# Shaping a Nanobody Against Mussel D-Dopachrome Decarboxylase

Our target is D-dopachrome decarboxylase from the mussel Mytilus. The site is a mostly helical surface where hydrophobic side chains lie among lysines and acidic residues.

Here is the target sequence: MPIVQVTTSLNKGLIPTDFAKKFSAFLAETLDKPIEKITLVITCDALVCNAGDESPFMLISIISIARFNEKDNPGYTDKITTFVKEETKLPGNKVQIVYTDLQPHMAGKGK

And here is our starting binder, a nanobody of 117 residues: QVQLQESGGGLVQPGGSLRLSCAASGSISSFLSVGWYRQAPGKQRELVAAIFSFGSTLYADSVKGRFTISRDNAKNTVYLQMNSLKPEDTAVYYCTALDKSTSERYWGQGTQVTVSS

Predicted complex (target, then binder):
């Protein structure tokens, strides 16, 4: 079920061509979720202003069932920001992540 | 069908080292990731380490700095170098691989690692 939304001011040409598949695989291992349950949306070339600054930045929203909590979230942040730095050169202080812990009844999928 | 075979487990004293190997029946370049999970008695299976086709690595916090995952594409083998072993590292270690094209996950049969004085 993980639903992942990435919004970044980085130009699409600066994002590796296979970033979506790589990040999906990385998240499958990091979150211990089947990759076929992960939906990832990436929006590039966004106008982002963080702390009054329009320099390159990335926002990541991750919604999942039974994964996010105070104990585990710092470890996820460390792993994800390291992955982003390796793939895009964005330093960790230019990546902001929001975790949403979802109850199963709050999600639906068509048949 | 992909088959994964672990080797290199055994009994070792605390502070010791072991090197696990995972041999694949096909090319490991066909996987998005290859890695290791472990399961101790009475506990849930947990990720230990993974190496991705794009070169990135991922480690559980409990092993970071002590374990190193690597691969040899020519031998279709992934290695886990385990240093500074602790009694809490005692578990059955399973090799696992995520197929690049089908997204299916394959598992080895497991190799026992026991860290005891």

Every structure and outcome we discuss is computed, so treat each as a plausible estimate rather than a measurement. Numbering runs sequentially along each chain, without an antibody scheme.

At the start, the binder's CDR2 loop lays Phe52, Phe54 and Leu58 across a target patch that includes Lys22, Ala25, Phe26 and Phe83. Nearby, target Glu29 takes hydrogen bonds from binder Ser33 and Tyr37 and forms a salt bridge with binder Arg105. This design is our first running best.

## 1. F52L

The F52L variant's predicted grip on the target is far looser than before. Binder Phe52 rests against target Ala25, Phe26 and Glu29, and with leucine the nanobody has no reliable placement. Leucine is still hydrophobic, so the ring's size or flat shape probably matters.

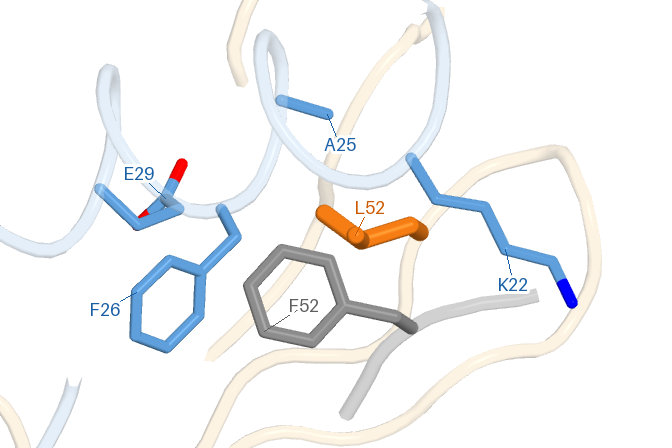
F52L is shown with the old side chain in gray, the new one in orange, and target Lys22, Ala25, Phe26 and Glu29 in blue. In every panel, a dashed line is a polar contact in that particular model; the text goes by what most predictions agree on, which may be fewer bonds.

## 2. F54Y

For F54Y, the computed effect on binding is strongly unfavorable. Binder Phe54 lies against target Lys22 and Phe83, whereas the tyrosine version finds no convincing fit. The only addition is a hydroxyl, which may land where it lacks room or a partner.

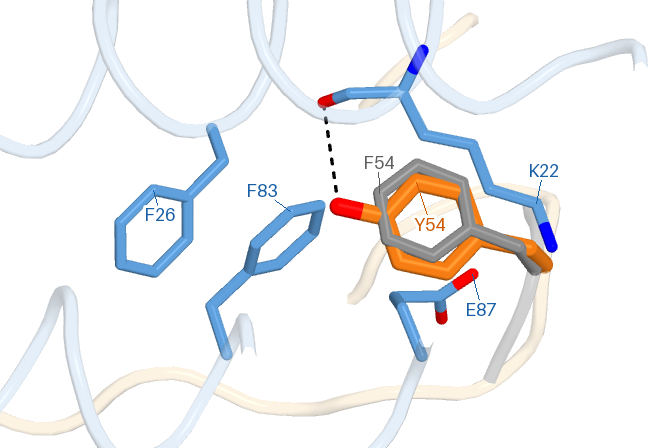
F54Y appears beside target Lys22, Phe26, Phe83 and Glu87.

## 3. F52I

F52I leaves the binder's modelled hold looser than that of the running best. Isoleucine keeps target Ala25 and Phe26 but trades Glu29 for Lys22, while binder Phe54 loses target Phe83. The branched side chain seems to shift how the loop sits.

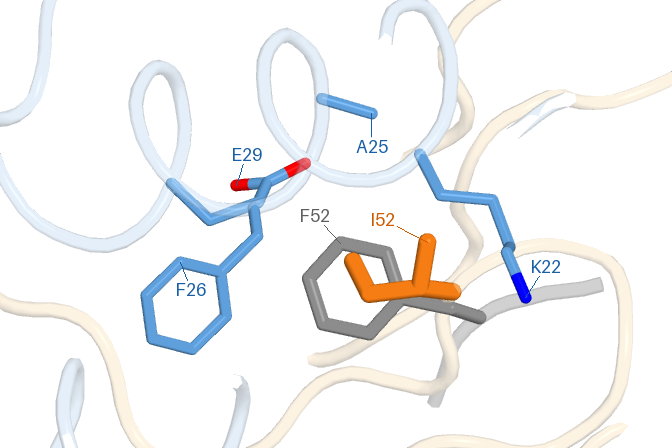
F52I is drawn with target Lys22, Ala25, Phe26 and Glu29.

## 4. F52Y+L58Q

With F52Y+L58Q installed, we expect a far inferior binder. Binder Leu58 ordinarily covers target Phe26, Glu29, Thr30 and Lys79, adjoining the patch under binder Phe52. Now no dependable complex emerges. Both replacements add polarity to a packed surface, and either could be responsible.

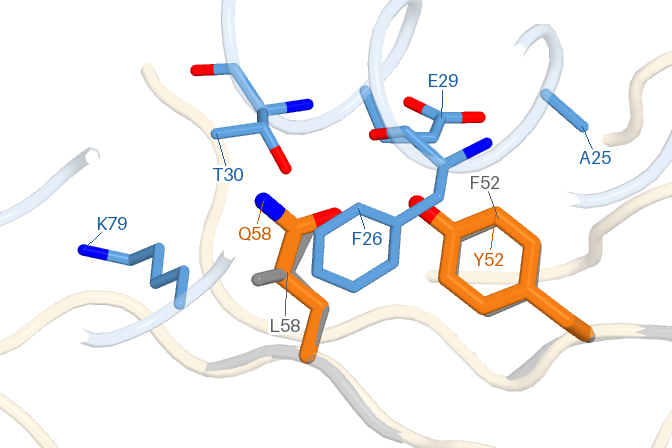
F52Y+L58Q is laid onto the earlier pose, beside target Ala25, Phe26, Glu29, Thr30 and Lys79.

## 5. S33T

Against the running best, S33T is predicted to bind better. In CDR1, binder Ser33's hydrogen bond to target Glu29 gives way to packing by threonine, and binder Leu47, in the framework, also meets that glutamate. The extra methyl group may make a snugger fit. We carry S33T forward.

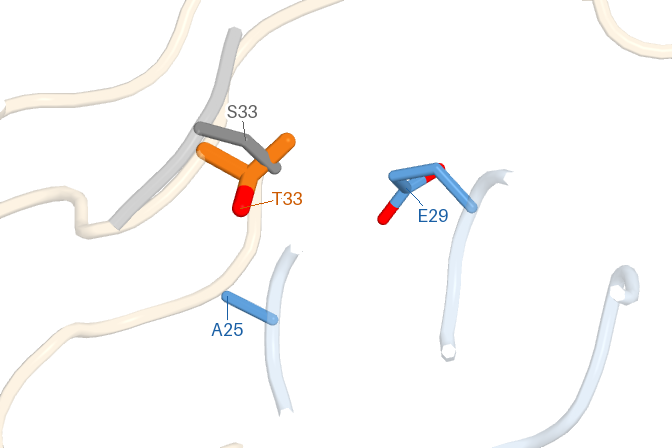
S33T appears with target Ala25 and Glu29.

## 6. L58H

The L58H variant's grip is computed to be much looser. Where binder Leu58 lies over target Phe26, Glu29, Thr30 and Lys79, histidine leaves the whole docking uncertain. A rigid polar ring is presumably a poor match for the carbon surfaces of those side chains.

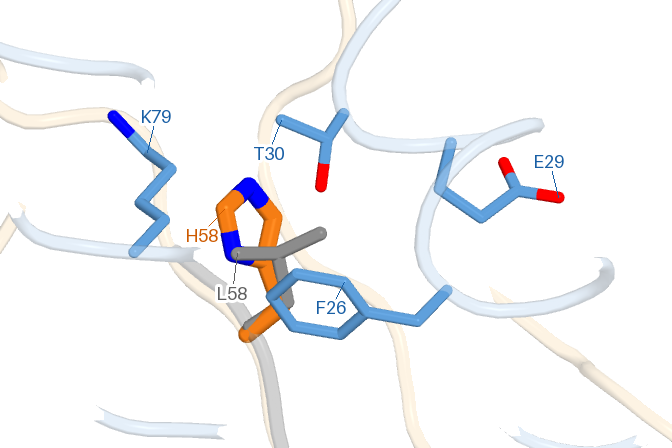
L58H is overlaid on the earlier pose, with target Phe26, Glu29, Thr30 and Lys79.

## 7. F52W+K100N

The predicted effect of F52W+K100N is strongly unfavorable. Beforehand, binder Phe52 sits on its helical patch, and binder Lys100, in CDR3, has a backbone hydrogen bond with target Lys21. Afterward, the nanobody cannot be placed with any assurance. Tryptophan may crowd the patch, but we cannot separate the two replacements here.

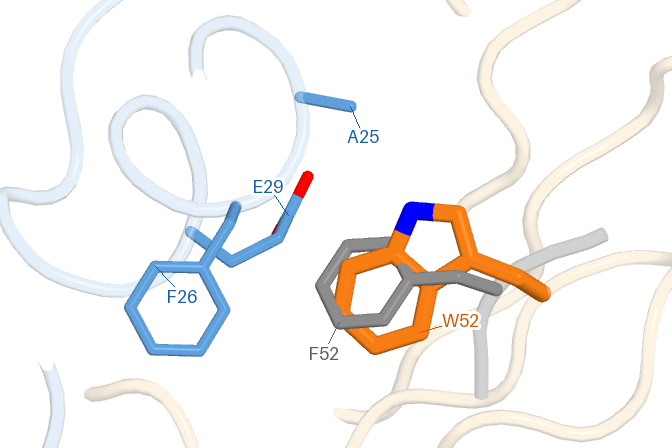
F52W is superimposed on the earlier pose, near target Ala25, Phe26 and Glu29.

## 8. K100D+S103K

K100D+S103K leaves the modelled hold tighter than that of the running best. Binder Asp100 forms a salt bridge with target Lys21 in place of the backbone hydrogen bond. Binder Ser103 only grazes target Ile35 and Glu36, whereas Lys103 leans on Ile35, though it brings its positive charge near Lys21.

The new charge pair and packing plausibly outweigh that repulsion, but neither replacement gets sole credit. Both join S33T in the running best.

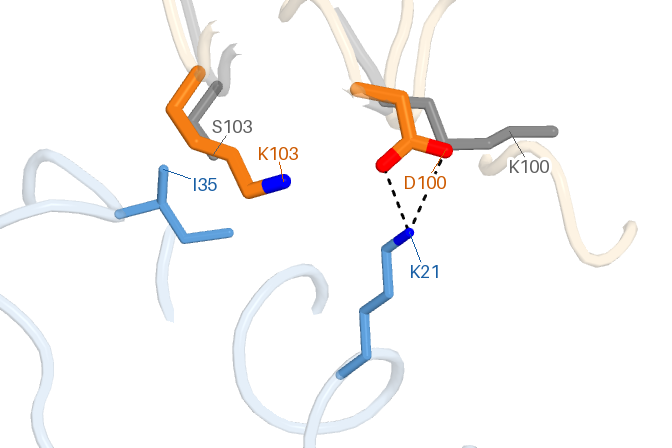
K100D+S103K is shown with target Lys21 and Ile35.

## 9. A50F+F54D

With A50F+F54D in place, the binder is expected to be far inferior. Binder Ala50 just brushes target Glu29, and binder Phe54 covers target Lys22 and Phe83. The variant settles into no clear arrangement. Added bulk at 50, a charge replacing the ring at 54, or both could explain it.

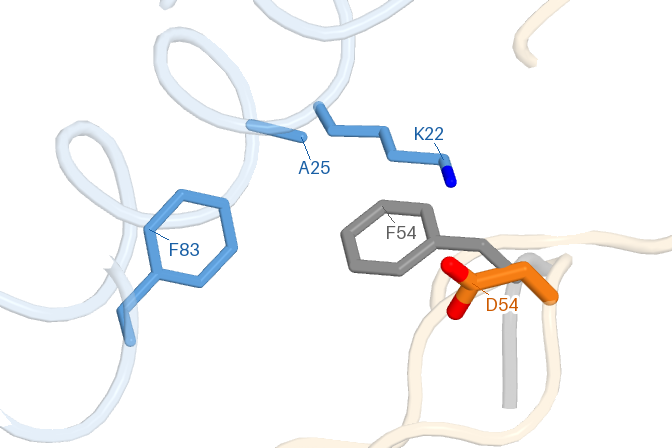
F54D is laid onto the earlier pose, beside target Lys22, Ala25 and Phe83.

## 10. F52D

Compared with the running best, F52D comes out far worse in prediction. The binder gives up the ring that meets target Ala25, Phe26 and Glu29, and no trustworthy complex results. Aspartate offers little hydrophobic surface and would probably repel that glutamate.

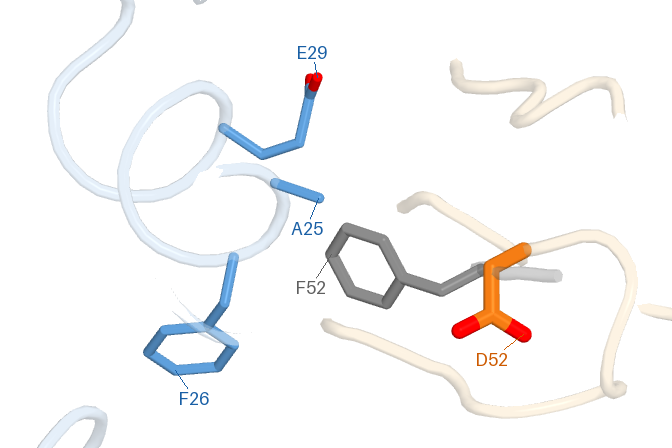
F52D is overlaid on the earlier pose, with target Ala25, Phe26 and Glu29.

## 11. F54L

The F54L variant's predicted grip is much looser than before. Without binder Phe54 against target Lys22 and Phe83, the nanobody's position is unresolved. Hydrophobicity alone appears insufficient here, perhaps because a broad ring better covers the lysine's long carbon chain.

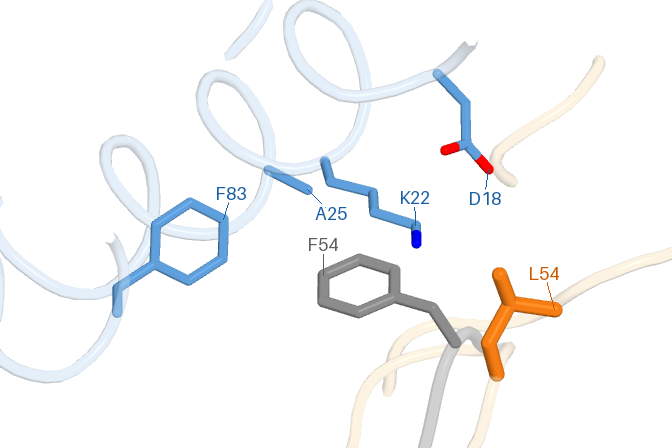
F54L is set on the earlier pose, among target Asp18, Lys22, Ala25 and Phe83.

## 12. F54L+D100T

For F54L+D100T, the modelled effect is strongly unfavorable. The binder loses both its ring at 54 and the charge that pairs with target Lys21, and it finds no reliable seat. Since F54L does comparable damage alone, we learn little about threonine at 100.

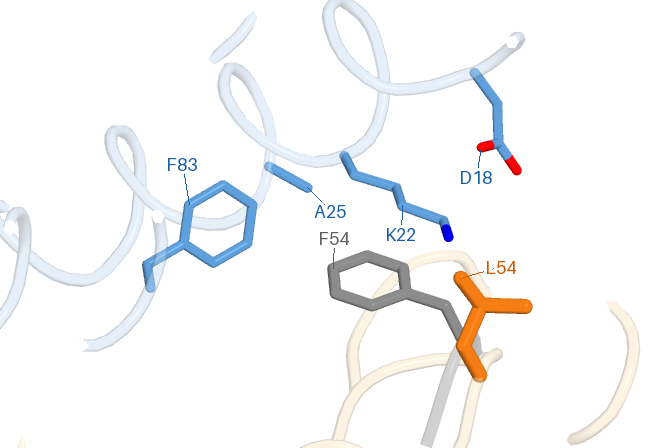
This variant's F54L is laid onto the earlier pose, with target Asp18, Lys22, Ala25 and Phe83.

## 13. F52Y+L98W

F52Y+L98W leaves the computed hold far looser. In the running best, binder Phe52 meets target Ala25, Phe26 and Glu29, while binder Leu98, in CDR3, meets target Ile35. Enlarging both yields no credible docking. Crowding is possible, though we cannot say at which position.

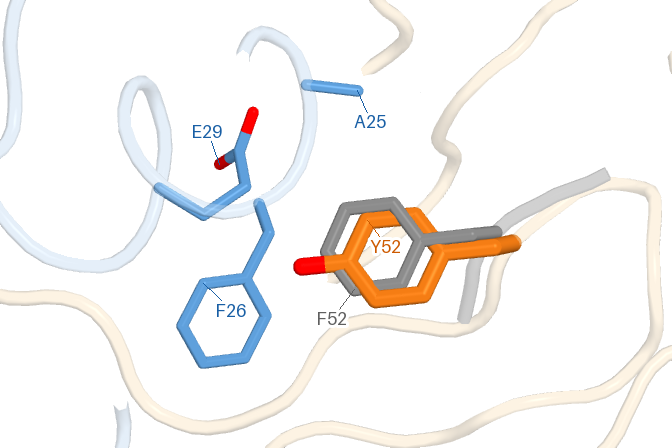
F52Y is superimposed on the earlier pose, near target Ala25, Phe26 and Glu29.

## 14. L58M+D100R

With L58M+D100R installed, we predict a far inferior binder. Binder Met58 keeps target Phe26, Glu29 and Thr30 but loses Lys79. Binder Arg100 has no lasting partner, so the salt bridge to target Lys21 is gone, and binder Leu32 and Lys103 also part from that lysine. Charge reversal may push this edge away, although methionine could contribute to the loss.

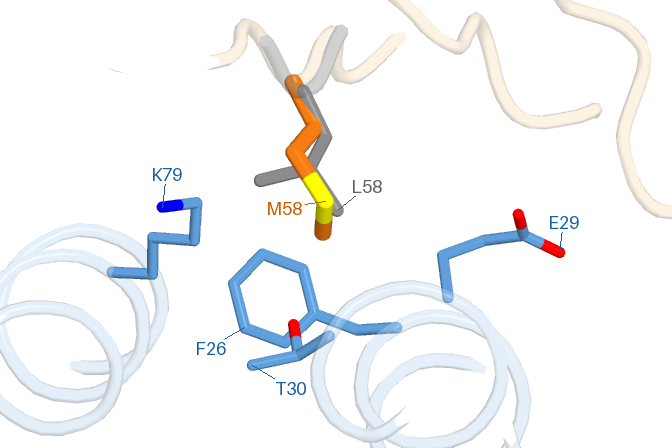
L58M appears with target Phe26, Glu29, Thr30 and Lys79.

## 15. F54W

Set against the running best, F54W is computed to bind better. Binder Trp54 keeps target Lys22 and exchanges Phe83 for Ala25. Recall that leucine and tyrosine both fare badly here, so the preference seems to be for a broad aromatic face without a projecting hydroxyl. We carry F54W forward.

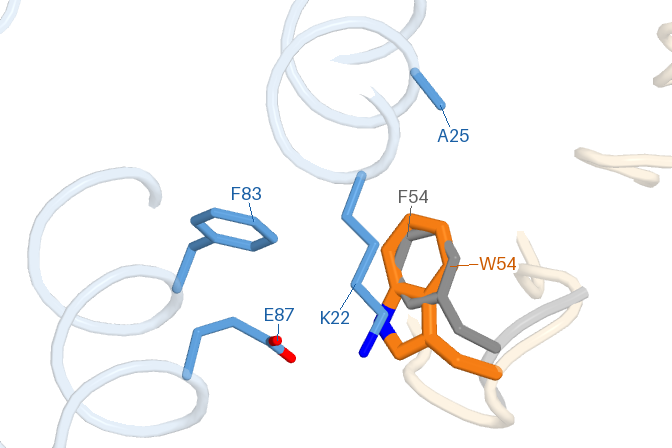
F54W is drawn with target Lys22, Ala25, Phe83 and Glu87.

## 16. L32T

The L32T variant's modelled grip is far looser. Binder Leu32, in CDR1, nestles against target Lys21 and Ala25, while threonine scarcely reaches Ala25. Binder Asp100 also loses its salt bridge to target Lys21, and binder Lys103 is no longer near that lysine. Leucine may therefore help position Lys21 for pairing with CDR3.

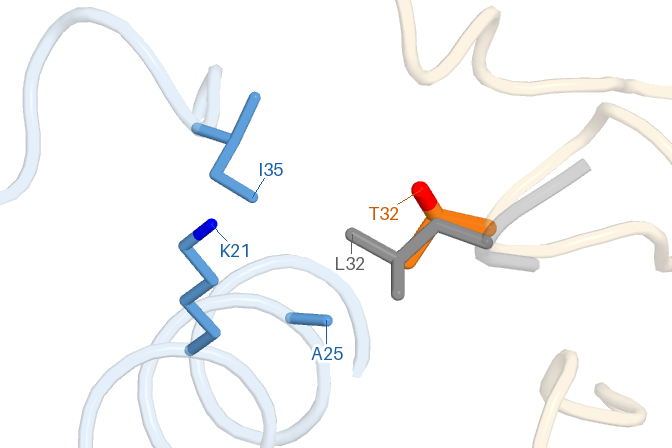
L32T appears beside target Lys21, Ala25 and Ile35.

## 17. W54A

The expected effect of W54A on binding is strongly unfavorable. Binder Trp54 spans target Lys22 and Ala25, and with alanine no well-defined complex emerges. A methyl group presumably cannot cover that surface, which fits the apparent need for a large ring.

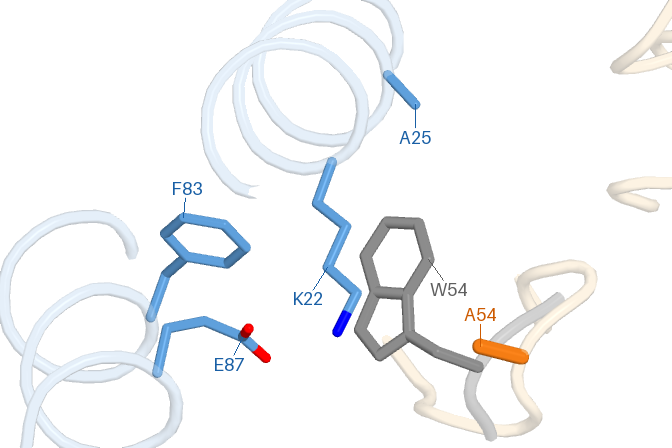
W54A is overlaid on the earlier pose, with target Lys22, Ala25, Phe83 and Glu87.

## 18. F52W

F52W leaves the predicted hold looser than that of the running best. Binder Trp52 retains target Ala25, Phe26 and Glu29 and adds a hydrogen bond to the Ala25 backbone, while binder Ala50 gains packing against Glu29. These contacts do not explain the decline, though the larger ring might strain the fit.

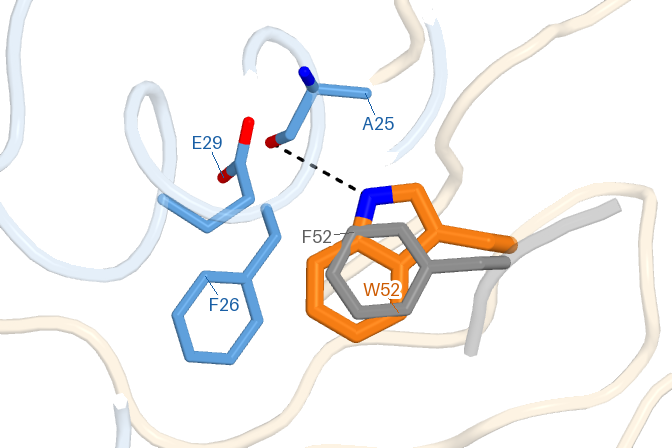
F52W is shown with target Ala25, Phe26 and Glu29.

## What this target wants from a binder

The overall best design carries S33T+F54W+K100D+S103K. It is predicted to bind far better than the start, with a confidently modelled interface.

Here is its sequence: QVQLQESGGGLVQPGGSLRLSCAASGSISSFLTVGWYRQAPGKQRELVAAIFSWGSTLYADSVKGRFTISRDNAKNTVYLQMNSLKPEDTAVYYCTALDDSTKERYWGQGTQVTVSS

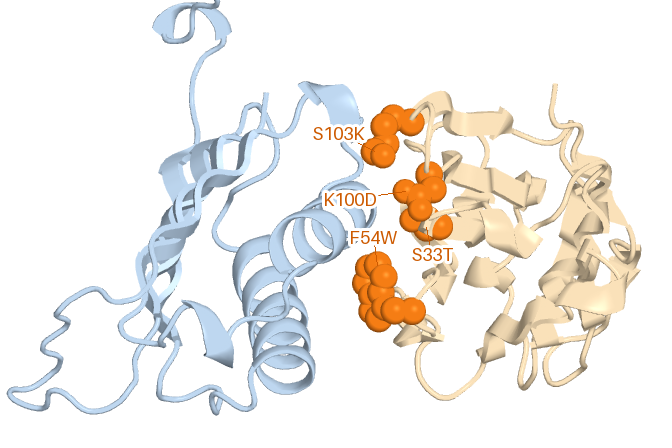
The whole final complex shows the target in pale blue and the binder in pale orange, with side chains that differ from the start as orange spheres.

The predictions favor a closely fitted hydrophobic CDR2. That means phenylalanine at binder position 52 over target Ala25 and Phe26, tryptophan at 54 against target Lys22 and Ala25, and leucine at 58 reaching from target Phe26 to Lys79.

Around that center, they favor binder Thr33 against target Glu29, and binder Leu32 and Asp100 on target Lys21, remembering that Asp100 arrives together with Lys103. Binder Leu98 and Lys103 cover target Ile35. The final model also pairs binder Tyr37 and Arg105 with target Glu29, binder Arg45 with target Asp32, and binder Asp61 with target Lys79, though no variant tests those pairs.

On the binder, the predictions argue against replacing Phe52, using tyrosine or a nonaromatic residue at 54, and making 32 or 58 polar. Less certainly, they discourage a positive charge at 100. Above all, they favor side chains of a particular shape, since even a close chemical relative can upset the modelled fit.